# A nanobody against thioredoxin

Thioredoxin is a small redox protein that reduces disulfide bonds in other proteins. The target was an opisthokont thioredoxin, or possibly one domain of it.

Target sequence: MPKFLKNKDEFDTALSDAKAAKKWVVIDFTASWCGPCKMIAPKFEEMEKQFTNVAFYKIDVDDNDEVAEAQGISAMPTFKFFYDGVEEKSKTMKGANEAKLRSTLEEISK

Starting nanobody: QVQLVESGGGLVQAGGSLRLSCAASGLSGGIIFMGWFRQAPGKEREFVAAILSRGATFYADSVKGRFTISRDNSKNTQYLQMNSLKPEDTAVYYCAARDEQNRNRDIEDFYWGQGTQVTVSS

Co-folded model of the target and the binder:
């Protein structure tokens, strides 16, 4: 199960750890009150087990509002991708589209 | 003791407008979530709109462009402006809130109002 990053320090550490390991990061920005977020969550968990070369995390926008605001989260769910400590904005995905999420993960795993 | 009091519900014809209010009292620390859910007969409770502590707003797809959530920080009150109402908007509307003292992430454990009926007739 992907780890929830509870604050800015954990977010920064997650990116730093992945950078040291030369791994992509995908972060699921989610909320307990978001229906589409709940529907895609099991698929995100399955993808973590499939794409072991990508670091998977979750952020609850209510619990970690500092990072959610800094990241400009305006829709739920939002998936953001990071490599080498830097956001790849062209891969940001808004909405619960499983096929697109999987396609992006396949792309970065090659 | 946390209390959420909704007001502004009622009967309105399709195409009309209503403004719901939710006044909060007794919350400890900062409010991290305030929002609206609705439940129609025979359906699951569904998310409608939210405003977070830093002012970010979120809407269900079914209400985007028609509903607007806002907050008056001086009154600890949030508002839901509902325009272009449709019969499918008929439901009991619940105000919900979460503060820093509420560590549960499950919506069942949010603070909840008693609900206000909105009925949209054709």
């Amino acid at each position: 199960m992907p780890k929830f990053l509870k604050n800015k320090d954990e977010f920064d550490t997650a990116l730093s750890d992945a950078k040291a390991a030369k791994k992509w990061v995908v972060i699921d920005f989610t909320a307990s009150w978001c229906g589409p977020c709940k529907m895609i969550a099991p698929k995100f968990e399955e993808m973590e087990k499939q794409f072991t070369n990508v670091a998977f995390y979750k952020i609850d926008v209510d619990d970690n509002d500092e990072v959610a605001e800094a990241q400009g989260i305006s829709a739920m769910p939002t998936f953001k991708f990071f490599y080498d400590g830097v956001e790849e904005k062209s891969k940001t995905m808004k909405g619960a589209n499983e096929a697109k999420l999987r396609s992006t993960l396949e792309e970065i795993s090659k | 003791q946390v209390q959420l009091v909704e007001s502004g519900g009622g009967l309105v014809q399709a195409g009309g407008s209503l403004r719901l209010s939710c006044a909060a009292s007794g919350l400890s620390g900062g409010i991290i979530f305030m929002g609206w859910f609705r439940q129609a007969p025979g359906k699951e409770r569904e998310f409608v709109a939210a405003i977070l502590s830093r002012g970010a707003t979120f809407y269900a797809d079914s209400v985007k462009g028609r509903f607007t959530i806002s907050r008056d920080n001086s009154k600890n009150t949030q508002y839901l402006q509902m325009n272009s109402l449709k019969p499918e908007d008929t439901a009991v509307y619940y105000c919900a809130a979460r503060d820093e003292q509420n560590r549960n992430r499950d919506i069942e454990d949010f603070y909840w109002g008693q609900g206000t009926q909105v009925t949209v007739s054709s």

The target site combined the loop residues Ser32 and Trp33, an acidic stretch (Asp60, Asp62, Asp63, Asp65, Glu66 and Glu69), and a loop bearing Ile73, Ser74 and Met76. Numbering runs sequentially along each chain, without an antibody scheme, and all substitutions were in the nanobody. Every structure and binding outcome here was computed, not measured.

## Ile32→Leu and Asn104→Ser

In the starting nanobody, Ile32 of CDR1 grazed target Asp62 and Asp63, while Asn104 of CDR3 made no lasting contact. Predicted binding improved, and this mutant became the current lead. Neither new side chain added contacts, but binder Ala50 now met target Trp33, and binder Arg98 gained a salt bridge to Asp60. Any benefit was probably indirect.

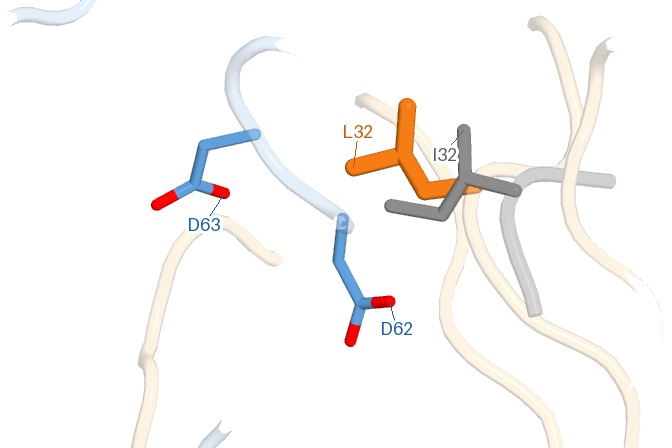
Ile32→Leu beside target Asp62 and Asp63, with the old side chain gray, the new one orange and target residues blue. Throughout, dashed lines are the polar contacts of just the one model drawn; some don't hold up in repeat predictions, and the text doesn't count them.

## Arg98→Pro and Arg105→Tyr

Both CDR3 arginines formed salt bridges with target Asp60 and Asp63, and Arg98 also paired with Asp62. The mutant ranked far below the current lead. Pro98 had no stable partner, while Tyr105 lay against Asp62 and Asp63 and kept a backbone hydrogen bond to Ser32. Losing two positive charges beside clustered carboxylates was the likely cost.

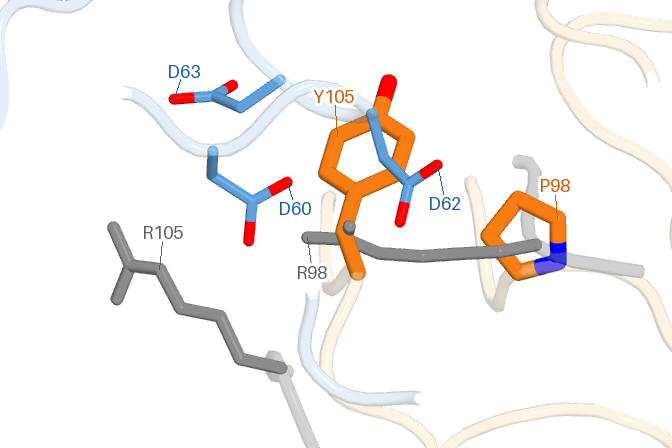
Arg98→Pro and Arg105→Tyr near target Asp60, Asp62 and Asp63, with the old binder overlaid on the new pose.

## Arg54→Asn and Phe58→Tyr

In CDR2, Arg54 paired with target Asp65 and Glu69, and Phe58 rested against Trp33, Ile73, Ser74 and Met76. Computed binding dropped sharply. Asn54 reached only Asp65, whereas Tyr58 kept most ring contacts and hydrogen-bonded to the Ile73 backbone. The lost charge and reach at 54 seemed the likelier cause, though neither substitution was tested alone.

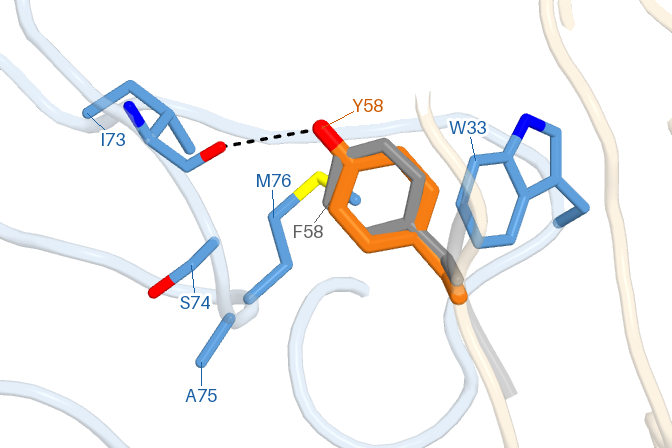
Phe58→Tyr among target Trp33, Ile73, Ser74 and Met76.

## Arg54→Thr and Arg105→Glu

These arginines engaged separate acidic groups on the target: Asp65 and Glu69 for Arg54, Asp60 and Asp63 for Arg105. The mutant underperformed badly in silico, and no reliable pose emerged. Plausibly, threonine could not replace the salt bridges and glutamate was repelled by the aspartates.

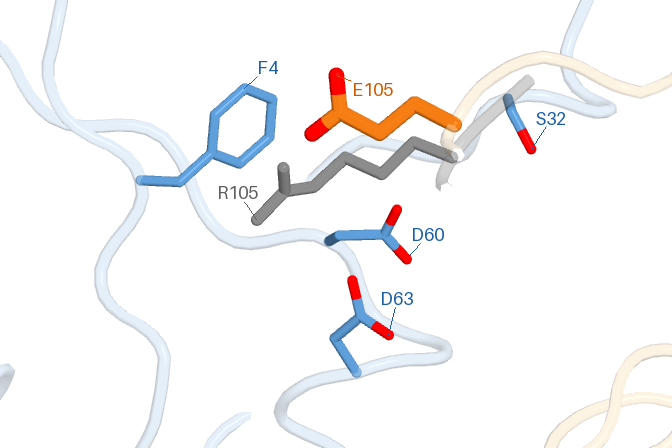
Arg105→Glu with target Phe4, Ser32, Asp60 and Asp63.

## Phe58→Leu and Arg105→His

Phe58 spanned target Trp33 and Met76, while Arg105 touched Phe4 and Ser32 besides its two aspartates. Predicted binding was greatly reduced, leaving the pose uncertain. Leucine lacks a broad aromatic face and histidine is mostly uncharged, so two separate anchors may have weakened together.

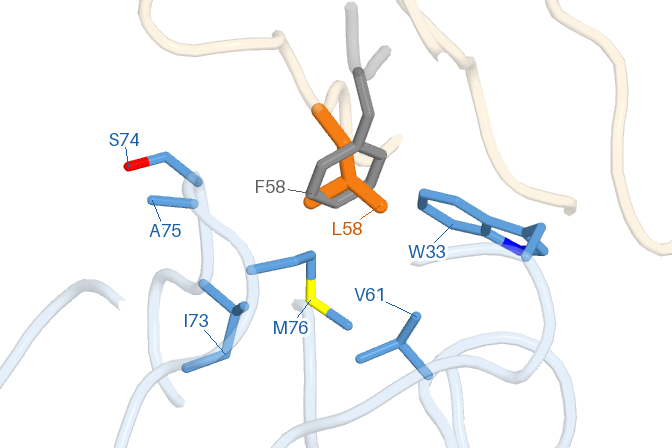
Phe58→Leu near target Trp33, Val61, Ile73 and Met76.

## Phe33→Val and Ala50→Gln

Binder Phe33 and Ala50 both touched target Trp33, and Phe33 also met Asp62. The pair was expected to hurt binding. Gln50 hydrogen-bonded to both target residues, but Val33 and binder Phe110 lost contact with the tryptophan, and Arg54 lost its Glu69 salt bridge. The new polar bonds apparently did not repay these losses.

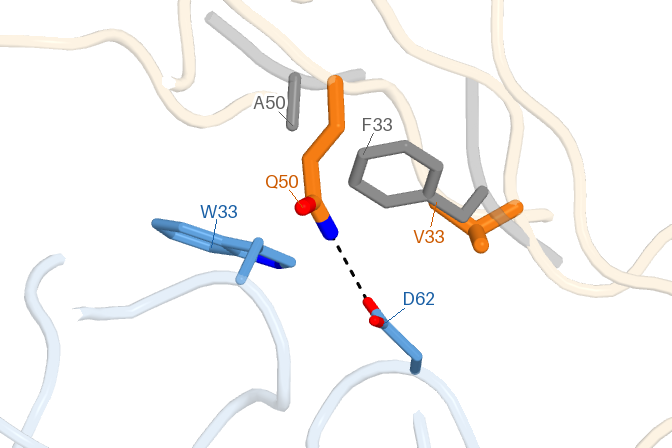
Phe33→Val and Ala50→Gln beside target Trp33 and Asp62.

## Arg54→Lys and Arg98→Lys

Between them, these arginines formed salt bridges to target Asp60, Asp62, Asp63, Asp65 and Glu69. Predicted binding was essentially unchanged, and the current lead was retained. Lys98 still paired with Asp63, while Lys54 lay against Asp65 and Glu69 without salt bridges. A long, positive side chain seemed to matter more than exact pairing.

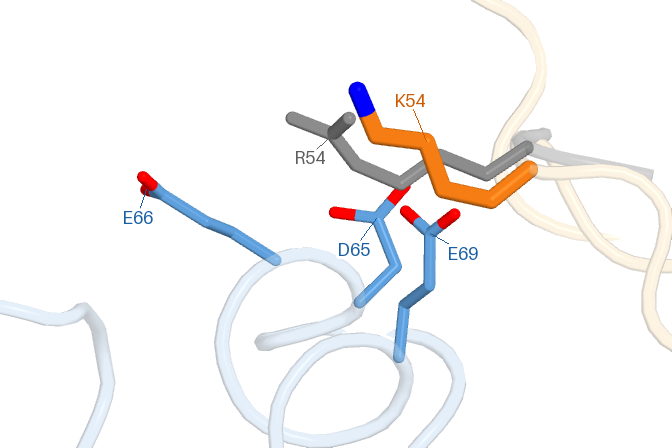
Arg54→Lys facing target Asp65, Glu66 and Glu69.

## Arg54→Ile and Phe58→Ile

Arg54 lay along the target's acidic helix, and Phe58 covered the patch from Trp33 to Met76. This mutant ranked much lower and could not be placed with confidence. Isoleucine probably supplied neither the charge suited to one position nor the flat surface suited to the other.

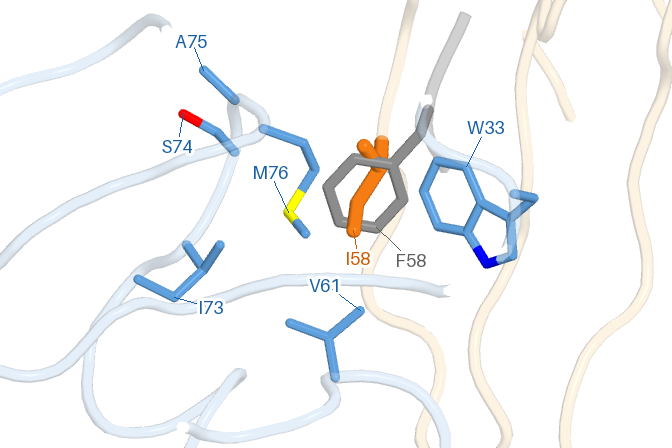
Phe58→Ile near target Trp33, Ile73, Ser74 and Met76.

## Leu32→Ile and Phe58→Arg

Leu32, which only brushed target Asp62 and Asp63, reverted to isoleucine, and Phe58 beside target Trp33 and Met76 became arginine. Computed binding went down. Ile32 remained peripheral, while Arg58 left the hydrophobic patch for Asp62 and the Val61 backbone. Its salt bridge may not have offset the lost packing, although the reversion could also have contributed.

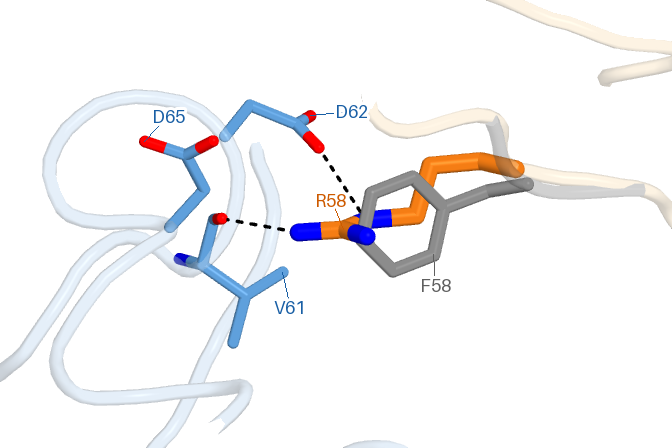
Phe58→Arg near target Val61, Asp62 and Asp65, with the old binder overlaid on the new pose.

## Ala56→Arg and Arg103→Lys

Ala56 in CDR2 had no consistent target contact, and Arg103 in CDR3 skimmed Asp63. The mutant outperformed the current lead by a wide margin in silico and replaced it. Arg56 formed a salt bridge with target Asp65, lay against Glu69 and hydrogen-bonded to the Ile73 backbone. Lys103 stayed clear of the target, so the gain probably came from Arg56, despite small contact losses nearby.

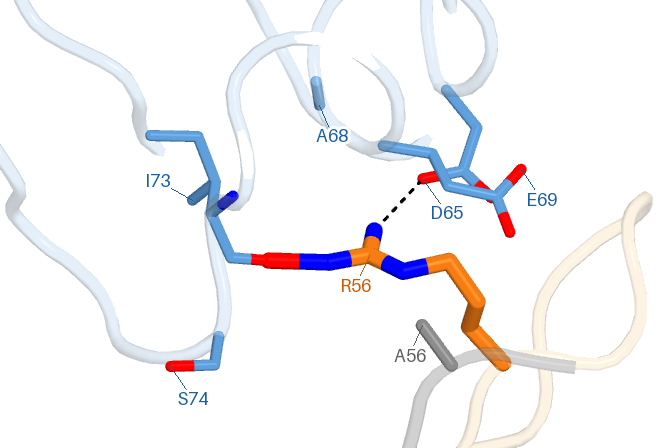
Ala56→Arg among target Asp65, Ala68, Glu69 and Ile73.

## Arg56→Gly and Phe58→Leu

Arg56 now linked target Asp65, Glu69 and Ile73, while Phe58 covered Trp33, Ser74 and Met76. Predicted binding fell steeply, and no dependable pose was found. Removing one side chain and shrinking its neighbor likely stripped CDR2 of both ionic and aromatic support.

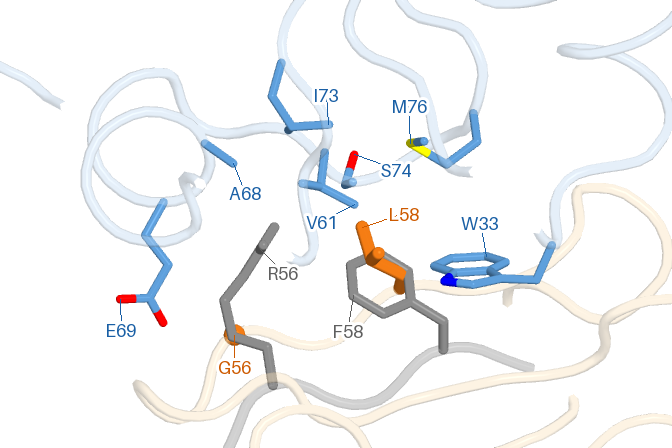
Arg56→Gly and Phe58→Leu near target Trp33, Glu69, Ile73 and Met76.

## Leu52→Arg and Arg56→Tyr

Leu52 in CDR2 sat against target Val61 and Asp65, the latter also the partner of Arg56. These substitutions were expected to hurt greatly. Arg52 nevertheless paired with Asp62 and Asp65, and Tyr56 hydrogen-bonded to the Glu69 backbone. The contacts did not readily explain the drop, but the placement of a charge may have mattered as much as its presence.

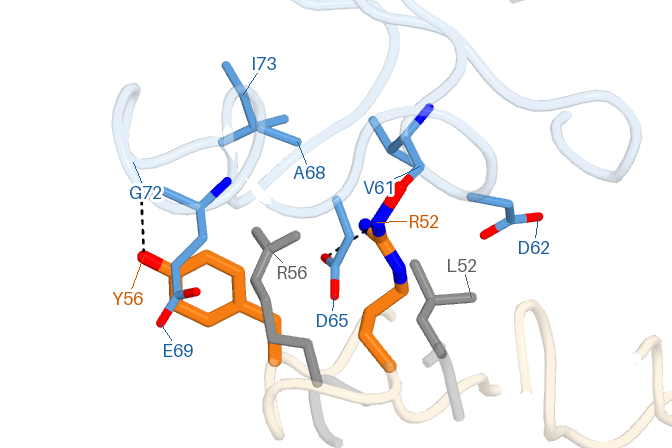
Leu52→Arg and Arg56→Tyr with target Val61, Asp62, Asp65 and Glu69.

## Leu52→His and Arg105→Gln

Leu52 touched target Val61 and Asp65, and Arg105 paired with Asp63 while resting on Phe4 and Asp60. The mutant ranked far lower. His52 exchanged Val61 for Asp62, and Gln105 hydrogen-bonded to Asp60 and Lys38. Neutral hydrogen bonds were probably poor replacements for an ion pair and hydrophobic packing.

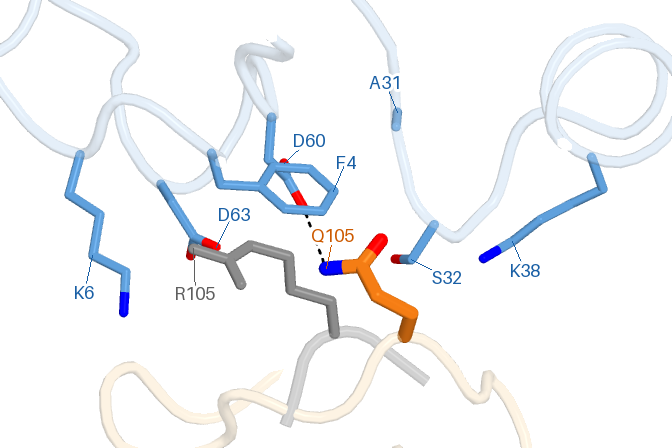
Arg105→Gln near target Phe4, Ser32, Lys38, Asp60 and Asp63.

## Gly29→Ser and Phe110→Tyr

Gly29 in CDR1 had no regular partner, and Phe110 in CDR3 lightly touched target Ser32, Trp33 and Asp62. Computed binding went up, making this mutant the current lead. Tyr110 hydrogen-bonded to Ser32 and Asp62, although binder Arg105 lost its bond to Ser32. The added hydroxyl was the likelier contributor, since Ser29 remained off the interface.

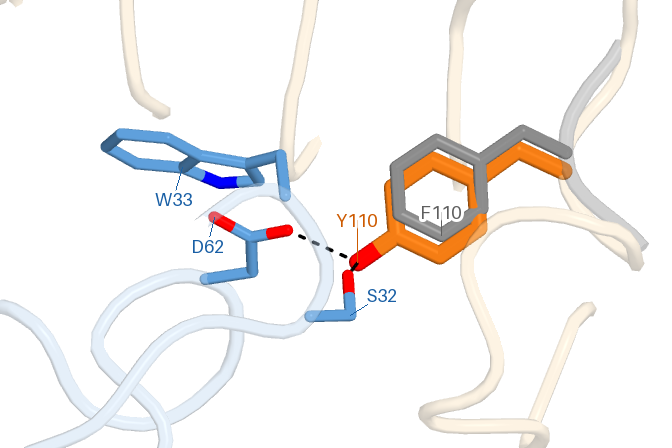
Phe110→Tyr beside target Ser32, Trp33 and Asp62.

## Arg56→Pro and Phe58→Tyr

Arg56 engaged target Asp65, Glu69 and Ile73, next to Phe58 on Trp33, Ser74 and Met76. In silico, the mutant underperformed heavily. Pro56 made no persistent contact, while Tyr58 bonded to the Ile73 backbone and binder Arg54 paired with Asp65. These gains apparently could not replace Arg56, and proline may also have strained the loop.

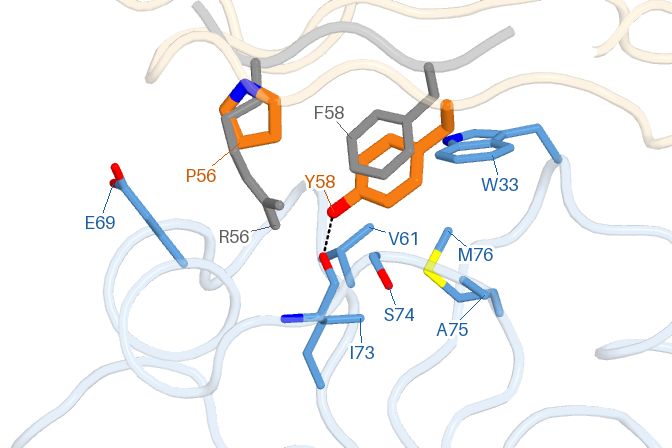
Arg56→Pro and Phe58→Tyr near target Trp33, Glu69, Ile73 and Met76.

## Phe33→Tyr and Tyr110→Trp

Binder Phe33 lay against target Trp33 and Asp62, and Tyr110 hydrogen-bonded to Ser32 and Asp62. Predicted binding was reduced. Tyr33 kept the same partners, while Trp110 rested on Ser32 and Trp33 without either hydrogen bond. This again suggested that the hydroxyl at 110 mattered more than ring size.

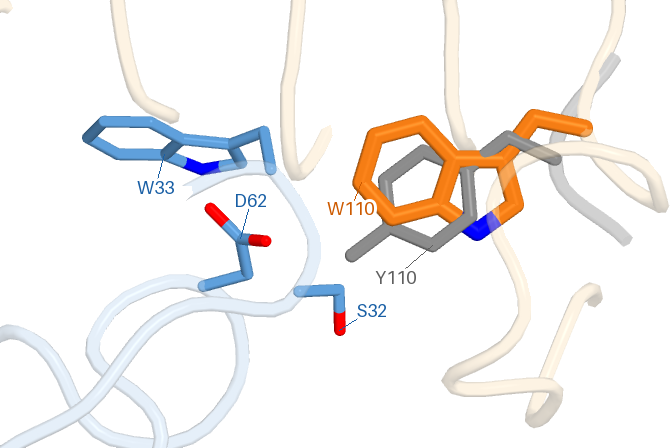
Tyr110→Trp beside target Ser32, Trp33 and Asp62.

## The resulting nanobody

The best design carried Gly29→Ser, Ile32→Leu, Ala56→Arg, Arg103→Lys, Asn104→Ser and Phe110→Tyr. It ranked far above the starting nanobody, with a confidently predicted interface.

Final sequence: QVQLVESGGGLVQAGGSLRLSCAASGLSSGILFMGWFRQAPGKEREFVAAILSRGRTFYADSVKGRFTISRDNSKNTQYLQMNSLKPEDTAVYYCAARDEQNKSRDIEDYYWGQGTQVTVSS

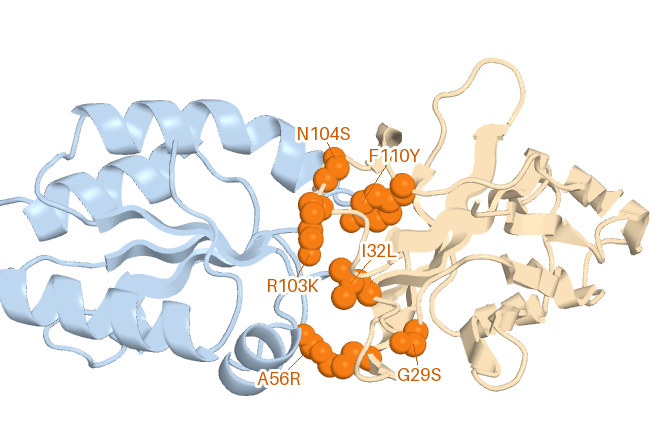
The final complex, with the target pale blue, the binder pale orange and side chains that differ from the start as orange spheres.

## What this target wants from a binder

The predictions favored a hydrophobic surround for target Trp33, supplied by binder Phe33, Phe58, Ile107 and the framework residues Phe37 and Phe47. Beside it, they favored long, positive side chains: binder 54 and 56 facing target Asp65 and Glu69, and binder 98 and 105 facing Asp63. Lysine was tolerated at 54 and 98. Leucine at 52 suited target Val61, and tyrosine at 110 could hydrogen-bond to both Ser32 and Asp62.

The predictions disfavored neutral or acidic replacements for those four arginines, non-aromatic residues at 33 and 58, and trading hydrophobic packing for extra polar contacts. Tyrosine at 58 appeared only alongside the loss of an arginine, so its own effect remained open. Because every mutant carried two substitutions, each single-position preference was an inference.